# A minibinder against proline dehydrogenase

Our target is proline dehydrogenase from Actinomycetes. Every structure here is computed, and every change in binding comes from prediction, not experiment.

Target sequence: MSLKLSALGQALDRDGQKIALDNARAICERAERVGAWVTVDAEDHTTTDSTLSISGDLRVDFPWLGTVVQAYLRRTLADCAELAAVGARVRLCKGAYDEPASVAYRDAAQVTDSYLRCLRVLTAGRGYPMVATHDPVIIAAVPGITRESGRSQGDFEYQMLYGVRDDEQRRLTGAGNHVRVYVPFGTRWYGYFLRRLAERPANLAFFLRALTDRRRARGCAER

Starting design: SGADLAELMPLLKKLAADDDDPRENFMIFIRKVVEVLRRRNRRAGLPDVDEQDVLYKTYDMML

In silico complex, binder last:
Amino acid sequence: MSLKLSALGQALDRDGQKIALDNARAICERAERVGAWVTVDAEDHTTTDSTLSISGDLRVDFPWLGTVVQAYLRRTLADCAELAAVGARVRLCKGAYDEPASVAYRDAAQVTDSYLRCLRVLTAGRGYPMVATHDPVIIAAVPGITRESGRSQGDFEYQMLYGVRDDEQRRLTGAGNHVRVYVPFGTRWYGYFLRRLAERPANLAFFLRALTDRRRARGCAER
Amino acid sequence: SGADLAELMPLLKKLAADDDDPRENFMIFIRKVVEVLRRRNRRAGLPDVDEQDVLYKTYDMML
């Protein structure tokens, strides 16, 4: 499961970090009892220090905890080096394009180059890299990067959304890779979604506006 | 926009009525939405639209 620290009180005053940590700890304790995994989401760049600090505290007691980093942020290479050194489970995604240029790469080629640099650092470290992308350039580069560090196919994974590049998902699985495929709401949702939008033009209009609304920025673009 | 709606609604109604492969029909629709949004962003001088981002946002709106 993914959790957002902002929903757990992170944005509150000075106490917000402690409150978010305490709430996240309770979730991790419950998840451990039922054999579920938790991944702490990345949000906007202003929360990155707090999020990594809280994740670090939790990882002491929950070494299986996943942490998300976003390759489009200029800081992420350094964060990957720290996470790799402590053996963290890390989900590497590209990130959203609506952060200021002072903190984020805005050019797609720069984001891809940053992704590959971060991935090299993670694969050379002690942790478990989770390659969360559908980008064919990045996916094509992964075998060379993992070979450079001597990683077997059991020591990392791809993460891809259901319905995106299905032939590539099958190719990767057939080659012996771990591929985690997300089906967010079950298989019947797709027909339901289409019918809901088709019922009223206003539903389609709302959907299109929501896709273009930059005020709803998120920390990670891939799931 | 009304032009975007007029372009997308006929395809959407066809796909919503087709029960053969709802998952493929969803992807056909999303690819068309990406095409429409790419044209819109190019005219406005905005960054290009990526299919993965549209899919991510679509799934996120349903959480």
């Amino acid at each position: 499961m993914s959790l957002k620290l902002s929903a757990l009180g992170q944005a509150l005053d000075r106490d917000g970090q402690k409150i978010a940590l305490d709430n996240a700890r309770a979730i991790c304790e419950r998840a451990e009892r039922v054999g579920a995994w938790v991944t702490v989401d990345a949000e906007d760049h202003t929360t990155t220090d707090s999020t990594l600090s809280i994740s670090g505290d939790l990882r002491v007691d929950f070494p299986w905890l996943g942490t998300v980093v976003q390759a489009y942020l200029r800081r992420t290479l350094a964060d990957c080096a720290e996470l790799a050194a402590v053996g963290a489970r890390v989900r590497l995604c590209k990130g959203a394009y609506d952060e200021p240029a002072s903190v984020a790469y805005r050019d797609a080629a720069q984001v891809t180059d940053s992704y590959l640099r971060c991935l090299r650092v993670l694969t050379a470290g002690r942790g478990y890299p989770m390659v969360a992308t559908h980008d064919p350039v990045i996916i094509a580069a992964v075998p060379g990067i993992t070979r450079e560090s001597g990683r077997s196919q059991g020591d990392f994974e791809y993460q891809m959304l259901y319905g995106v590049r299905d032939d590539e998902q099958r190719r990767l699985t057939g080659a012996g890779n771990h591929v985690r495929v997300y089906v967010p709401f079950g298989t019947r949702w797709y027909g339901y979604f289409l019918r809901r939008l088709a019922e009223r033009p206003a539903n389609l209009a709302f959907f299109l506006r929501a896709l273009t609304d930059r005020r709803r920025a998120r920390g990670c673009a891939e799931r | 926009s009304g032009a975007d709606l007029a372009e997308l609604m006929p395809l959407l109604k066809k796909l919503a009525a087709d029960d053969d492969d709802p998952r493929e029909n969803f992807m056909i629709f999303i690819r068309k939405v990406v095409e429409v949004l790419r044209r819109r962003n190019r005219r406005a001088g905005l960054p290009d639209v990526d299919e993965q981002d549209v899919l991510y946002k679509t799934y996120d709106m349903m959480l």

The binder has three helices and 63 residues, so any higher residue number belongs to the target. Helix 1 lays L5, L8, M9 and L12 along a greasy target surface running from L194 to L208. Helix 2 sets F26 against the target's W189, Y190 and F193, with F29 next door. Helix 3 adds T58, Y59, M61 and M62, around the target's F185, W189, F193 and F207. Each step mutates the running best, initially this design.

## Helices 1 and 2, and position 57

Step 1 is L12W+F26M, and the predicted effect on binding is strongly unfavorable. L12 normally nestles among the target's L194, L197, A198 and L204, while F26 meets the aromatic cluster. The variant cannot be placed reliably, so we have no new contacts to read. Tryptophan may be too bulky, or methionine a poor substitute for a ring.

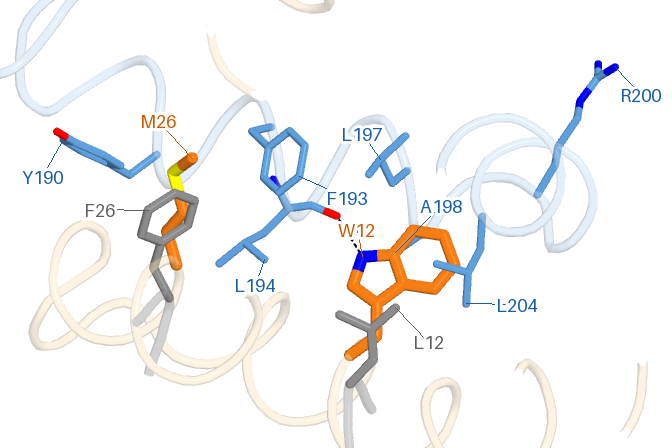
L12W+F26M near target Y190, F193, L194 and L197, with old side chains gray, new ones orange and target residues blue. Throughout, dashed lines are the polar contacts of just the one model drawn; the description keeps to bonds found in a majority of the models.

Step 2, L8Y+K13R+N25S+K57R, is predicted to be about neutral. Y8 keeps the target's L208 and adds L204, while positions 13 and 25 still only graze the surface. R57 gives up L211 and hydrogen-bonds to the backbone of D213 instead. Contacts are rearranged without a net gain.

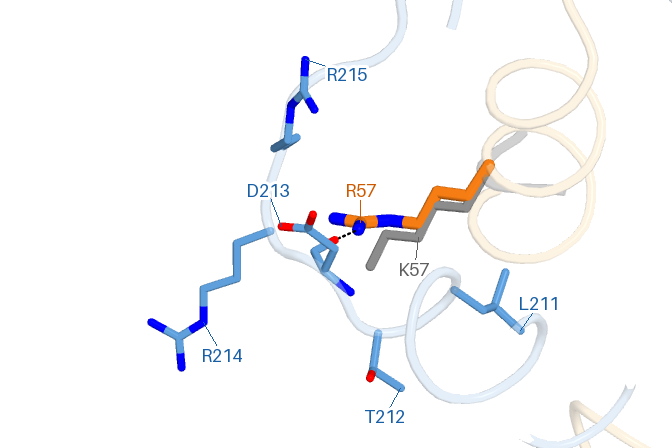
K57R near target L211 and D213, with the old binder overlaid on the new pose.

Step 3 is N25L, and predicted binding moves neither up nor down. Like the asparagine, this helix 2 leucine merely brushes the target's L194. A greasier side chain presumably earns little where it buries so little.

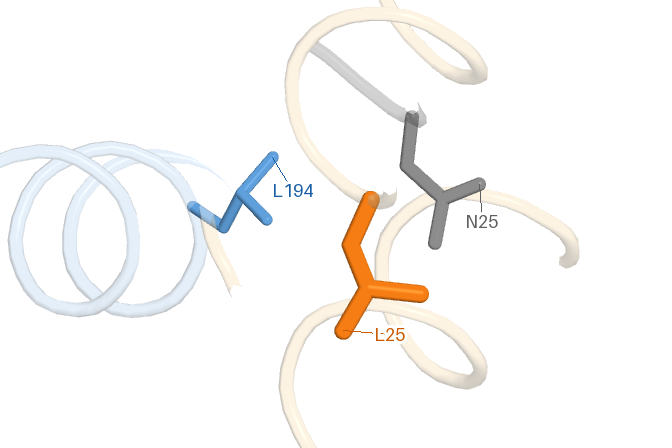
N25L beside target L194.

Step 4, K57R alone, leaves the modelled grip about as it was. This helix 3 residue stays against the target's L211 but moves its backbone hydrogen bond from L211 to D213. Either long, positive side chain seems to serve, and we still have the starting design.

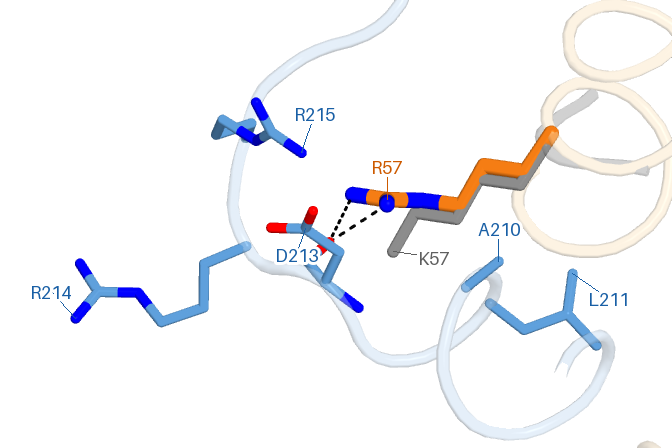
K57R near target L211 and D213, with the old binder overlaid on the new pose.

## Around the target's aromatic cluster

Step 5 is M62L, with an essentially neutral predicted effect. Near the end of helix 3, methionine touches the target's F185, W189 and F193, whereas the shorter leucine retains only W189. The contacts don't explain why that costs so little.

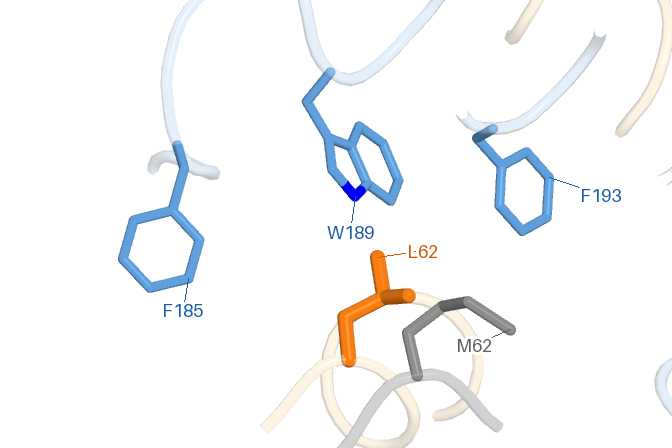
M62L beside target F185, W189 and F193.

Step 6, R23Y+F29Y, is predicted to destabilize binding. Y23 still rests on the target's Y162 and Y190 but loses arginine's hydrogen bond to Y162. Y29 keeps L194 and L204 while letting go of F193, L197 and F207. A hydroxyl may sit badly in that oily patch, though either mutation could be responsible.

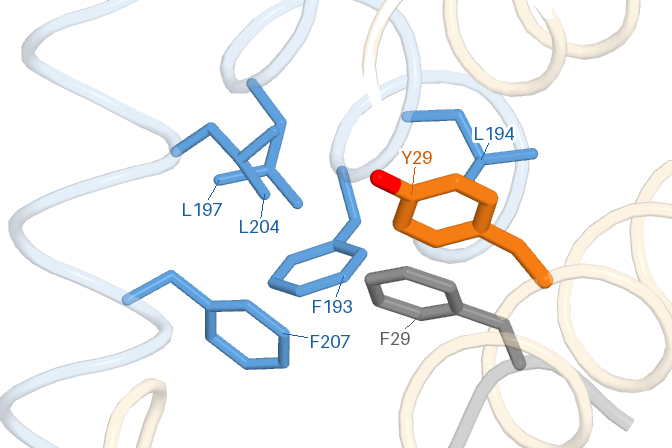
F29Y among target F193, L194, L197, L204 and F207.

Step 7 is Y59E, and predicted binding rises sharply. The helix 3 tyrosine lies against the target's L161, P184, W189 and Y190, hydrogen-bonding to Y190 and the backbone of Y162. Glutamate instead touches H134, V164 and W189, and the whole binder shifts. Binder L46 now reaches A217 and Y56 reaches P136 and R165, while P22, R23 and L55 each give up some contact. Glutamate makes no salt bridge, so I infer that replacing the ring permits a better overall seating. This becomes the running best.

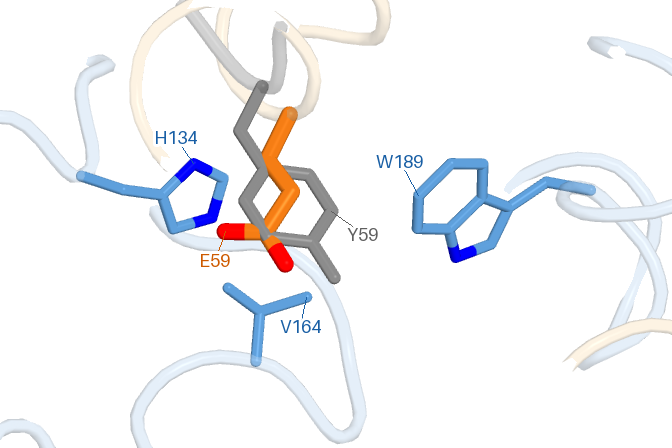
Y59E near target H134, V164 and W189, with the old binder overlaid on the new pose.

## The two ends of the binder

Step 8, L5V+M9W, tightens the modelled hold. On helix 1, the smaller V5 preserves leucine's contacts with the target's L204 and A205. W9 keeps P201 and trades L204 for A198 and R200. A broad ring plausibly covers this turn of the target well, although neither mutation is tried alone. We carry both forward.

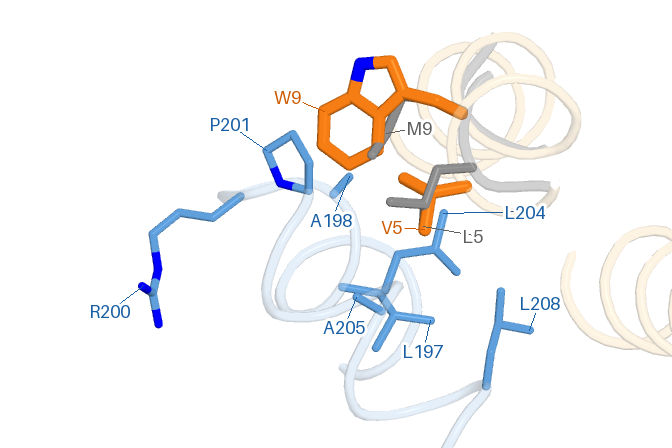
L5V+M9W beside target A198, R200, P201, L204 and A205.

Step 9 is L12M+R23Y+L46I+L63F, and the prediction is strongly unfavorable. M12 loses the target's L204, and Y23 loses hydrogen bonds to Y190 and the G163 backbone. In the loop, I46 largely withdraws from R216, A217 and C220. The terminal L63 by now sits among the target's A132, H134, M160, L161 and Y182. Phenylalanine adds C93 and Q159 there, but loses T133 and the hydrogen bond from the binder's backbone to R91. We cannot single out a culprit.

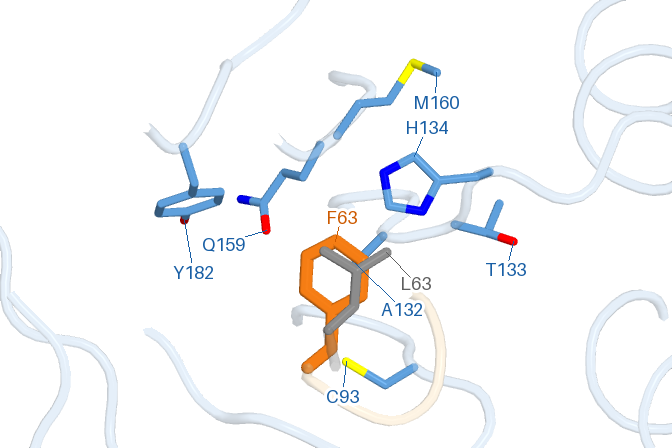
L63F among target C93, A132, H134, Q159, M160 and Y182.

## Helix 3, its leading loop and its neighbors

Step 10, L46W+T58A, is computed to be roughly neutral. W46 finds no lasting partner where leucine had the target's R216, A217 and C220. A58 keeps threonine's contacts with F193 and F207, so the hydroxyl looks dispensable, and binder M61 gains A96 and F193. Gains and losses may cancel, and we keep neither mutation.

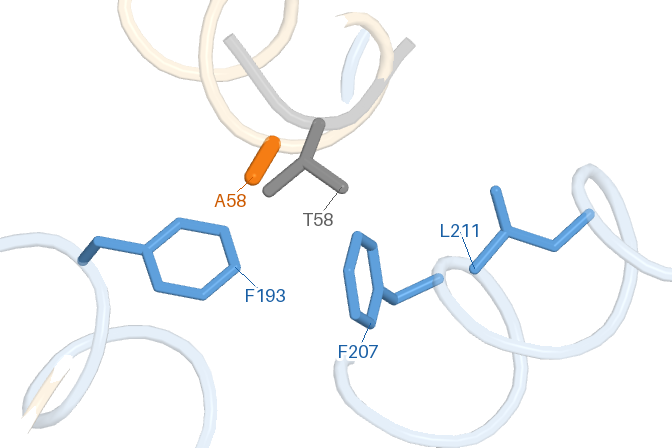
T58A beside target F193, F207 and L211.

Step 11 is W9M+Y56M+T58S+M61F, and predicted binding drops steeply. M9 gives up the target's R200, M56 moves from P136 and R165 to H134 and D135, and S58 loses F193. F61 adds A96 and F193, but binder E59 parts from H134 and W189. The larger ring may disturb its neighbors, though the blame cannot be separated.

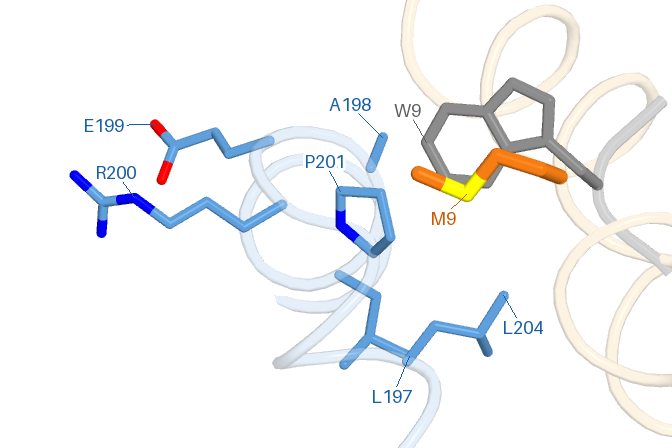
W9M beside target A198, R200 and P201.

Step 12, F26M+T58S, leaves the modelled hold much looser. M26 reaches the same target residues as phenylalanine, W189, Y190 and F193, but may fill the space less well. S58 again loses F193. Since alanine keeps that contact, serine's polarity is a likelier problem than its size, though it is never tested alone.

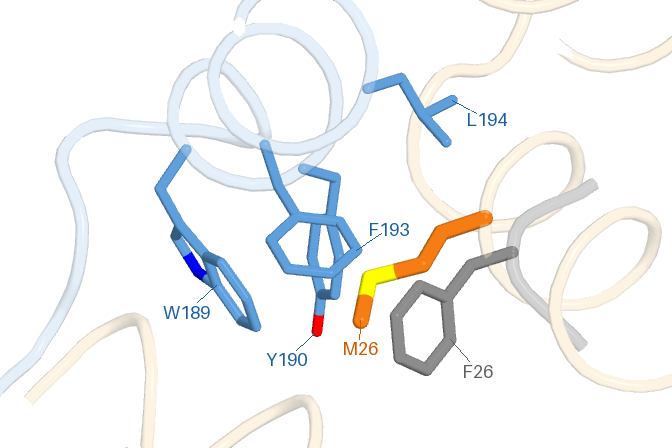
F26M against target W189, Y190, F193 and L194.

Step 13 is R23M+D60Y, with a strongly unfavorable predicted effect. In the running best, binder D60 forms a salt bridge with the target's K94 and hydrogen bonds with T133 and H134. Tyrosine abandons this network and lands by the target's K4 and A7 as the binder shifts. M23 still touches Y190, but its side chain cannot supply arginine's hydrogen bonds.

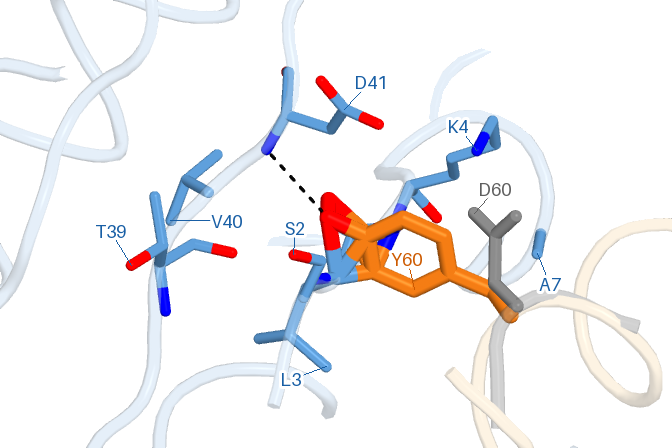
D60Y near target K4 and A7, with the old binder overlaid on the new pose.

Step 14, D60K+M62R, is predicted to be highly destabilizing. Lysine reverses the charge that paired with the target's K94 and finds no stable contact. M62 has been tucked among L161, W189, Y192 and F193, a poor home for a charge, and arginine only skims F185. The binder shifts again. Both D60 replacements accompany large predicted losses, which suggests an anchor, although each comes with a second mutation.

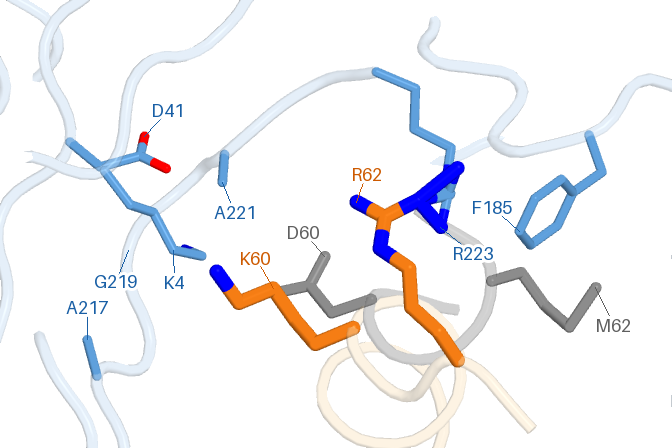
D60K+M62R with target K4, D41 and F185 drawn, and the old binder overlaid on the new pose.

Step 15 is L46W+D50L+Y56L+T58A, and predicted binding goes up. This time W46 settles against the target's R214 and A217. L56 trades P136 and R165 for H134 and D135, A58 keeps F193 and F207, and loop position 50 has no persistent partner before or after. Binder K57 also gains a hydrogen bond to the F206 backbone. Because L46W+T58A was about neutral, the gain appears to need D50L, Y56L or both, perhaps in concert with that pair. We keep all four.

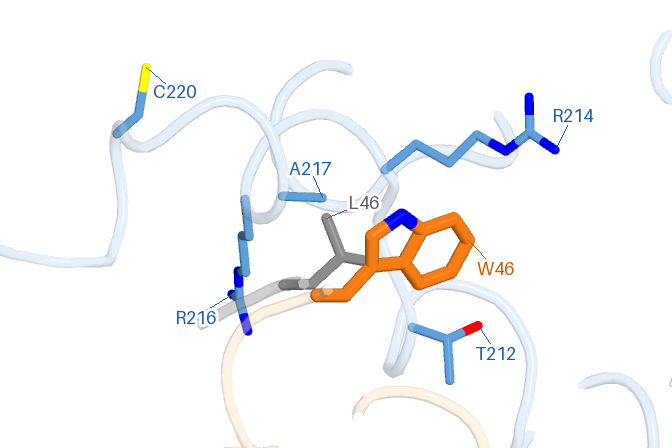
L46W near target R214, R216, A217 and C220.

## What this target wants

The overall best comes from step 15. It carries L5V+M9W+L46W+D50L+Y56L+T58A+Y59E and is predicted to bind far better than the start, with a confidently modelled interface.

Final design: SGADVAELWPLLKKLAADDDDPRENFMIFIRKVVEVLRRRNRRAGWPDVLEQDVLLKAEDMML

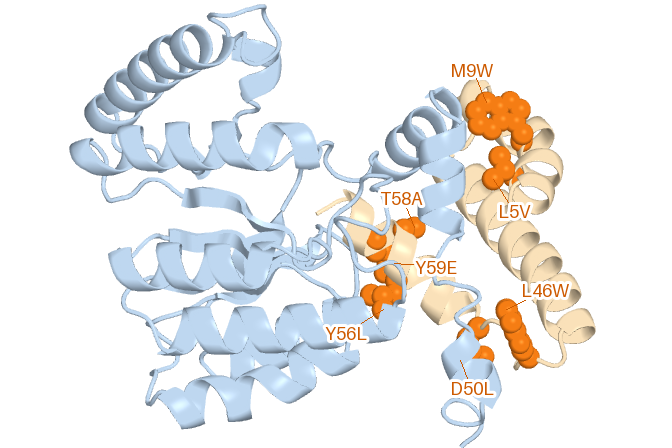
The final complex, with the target pale blue, the binder pale orange and side chains that differ from the start as orange spheres.

The predictions favor a hydrophobic face over the target's W189 to L208 stretch. Binder L12, F26 and F29 supply its middle, with valine at 5 and tryptophan at 9 extending it. On helix 3, they favor small, water-shy alanine or the original threonine at 58, and flexible methionines at 61 and 62, with L63 closing the chain against the target's strands.

They also favor glutamate over tyrosine at binder position 59, the only gain traced to a single mutation, and aspartate at 60 for the target's K94, T133 and H134. R23 is worth keeping, while W46 looks useful only in the right company. Positions 25 and 57 tolerated their substitutions in the starting pose.

The predictions disfavor sets that remove the ring at 26, replace L12 or D60, add a hydroxyl at 29, put serine at 58 or place a charge at 62. Those warnings all come from combined mutations, so treat each individual substitution as a suspect.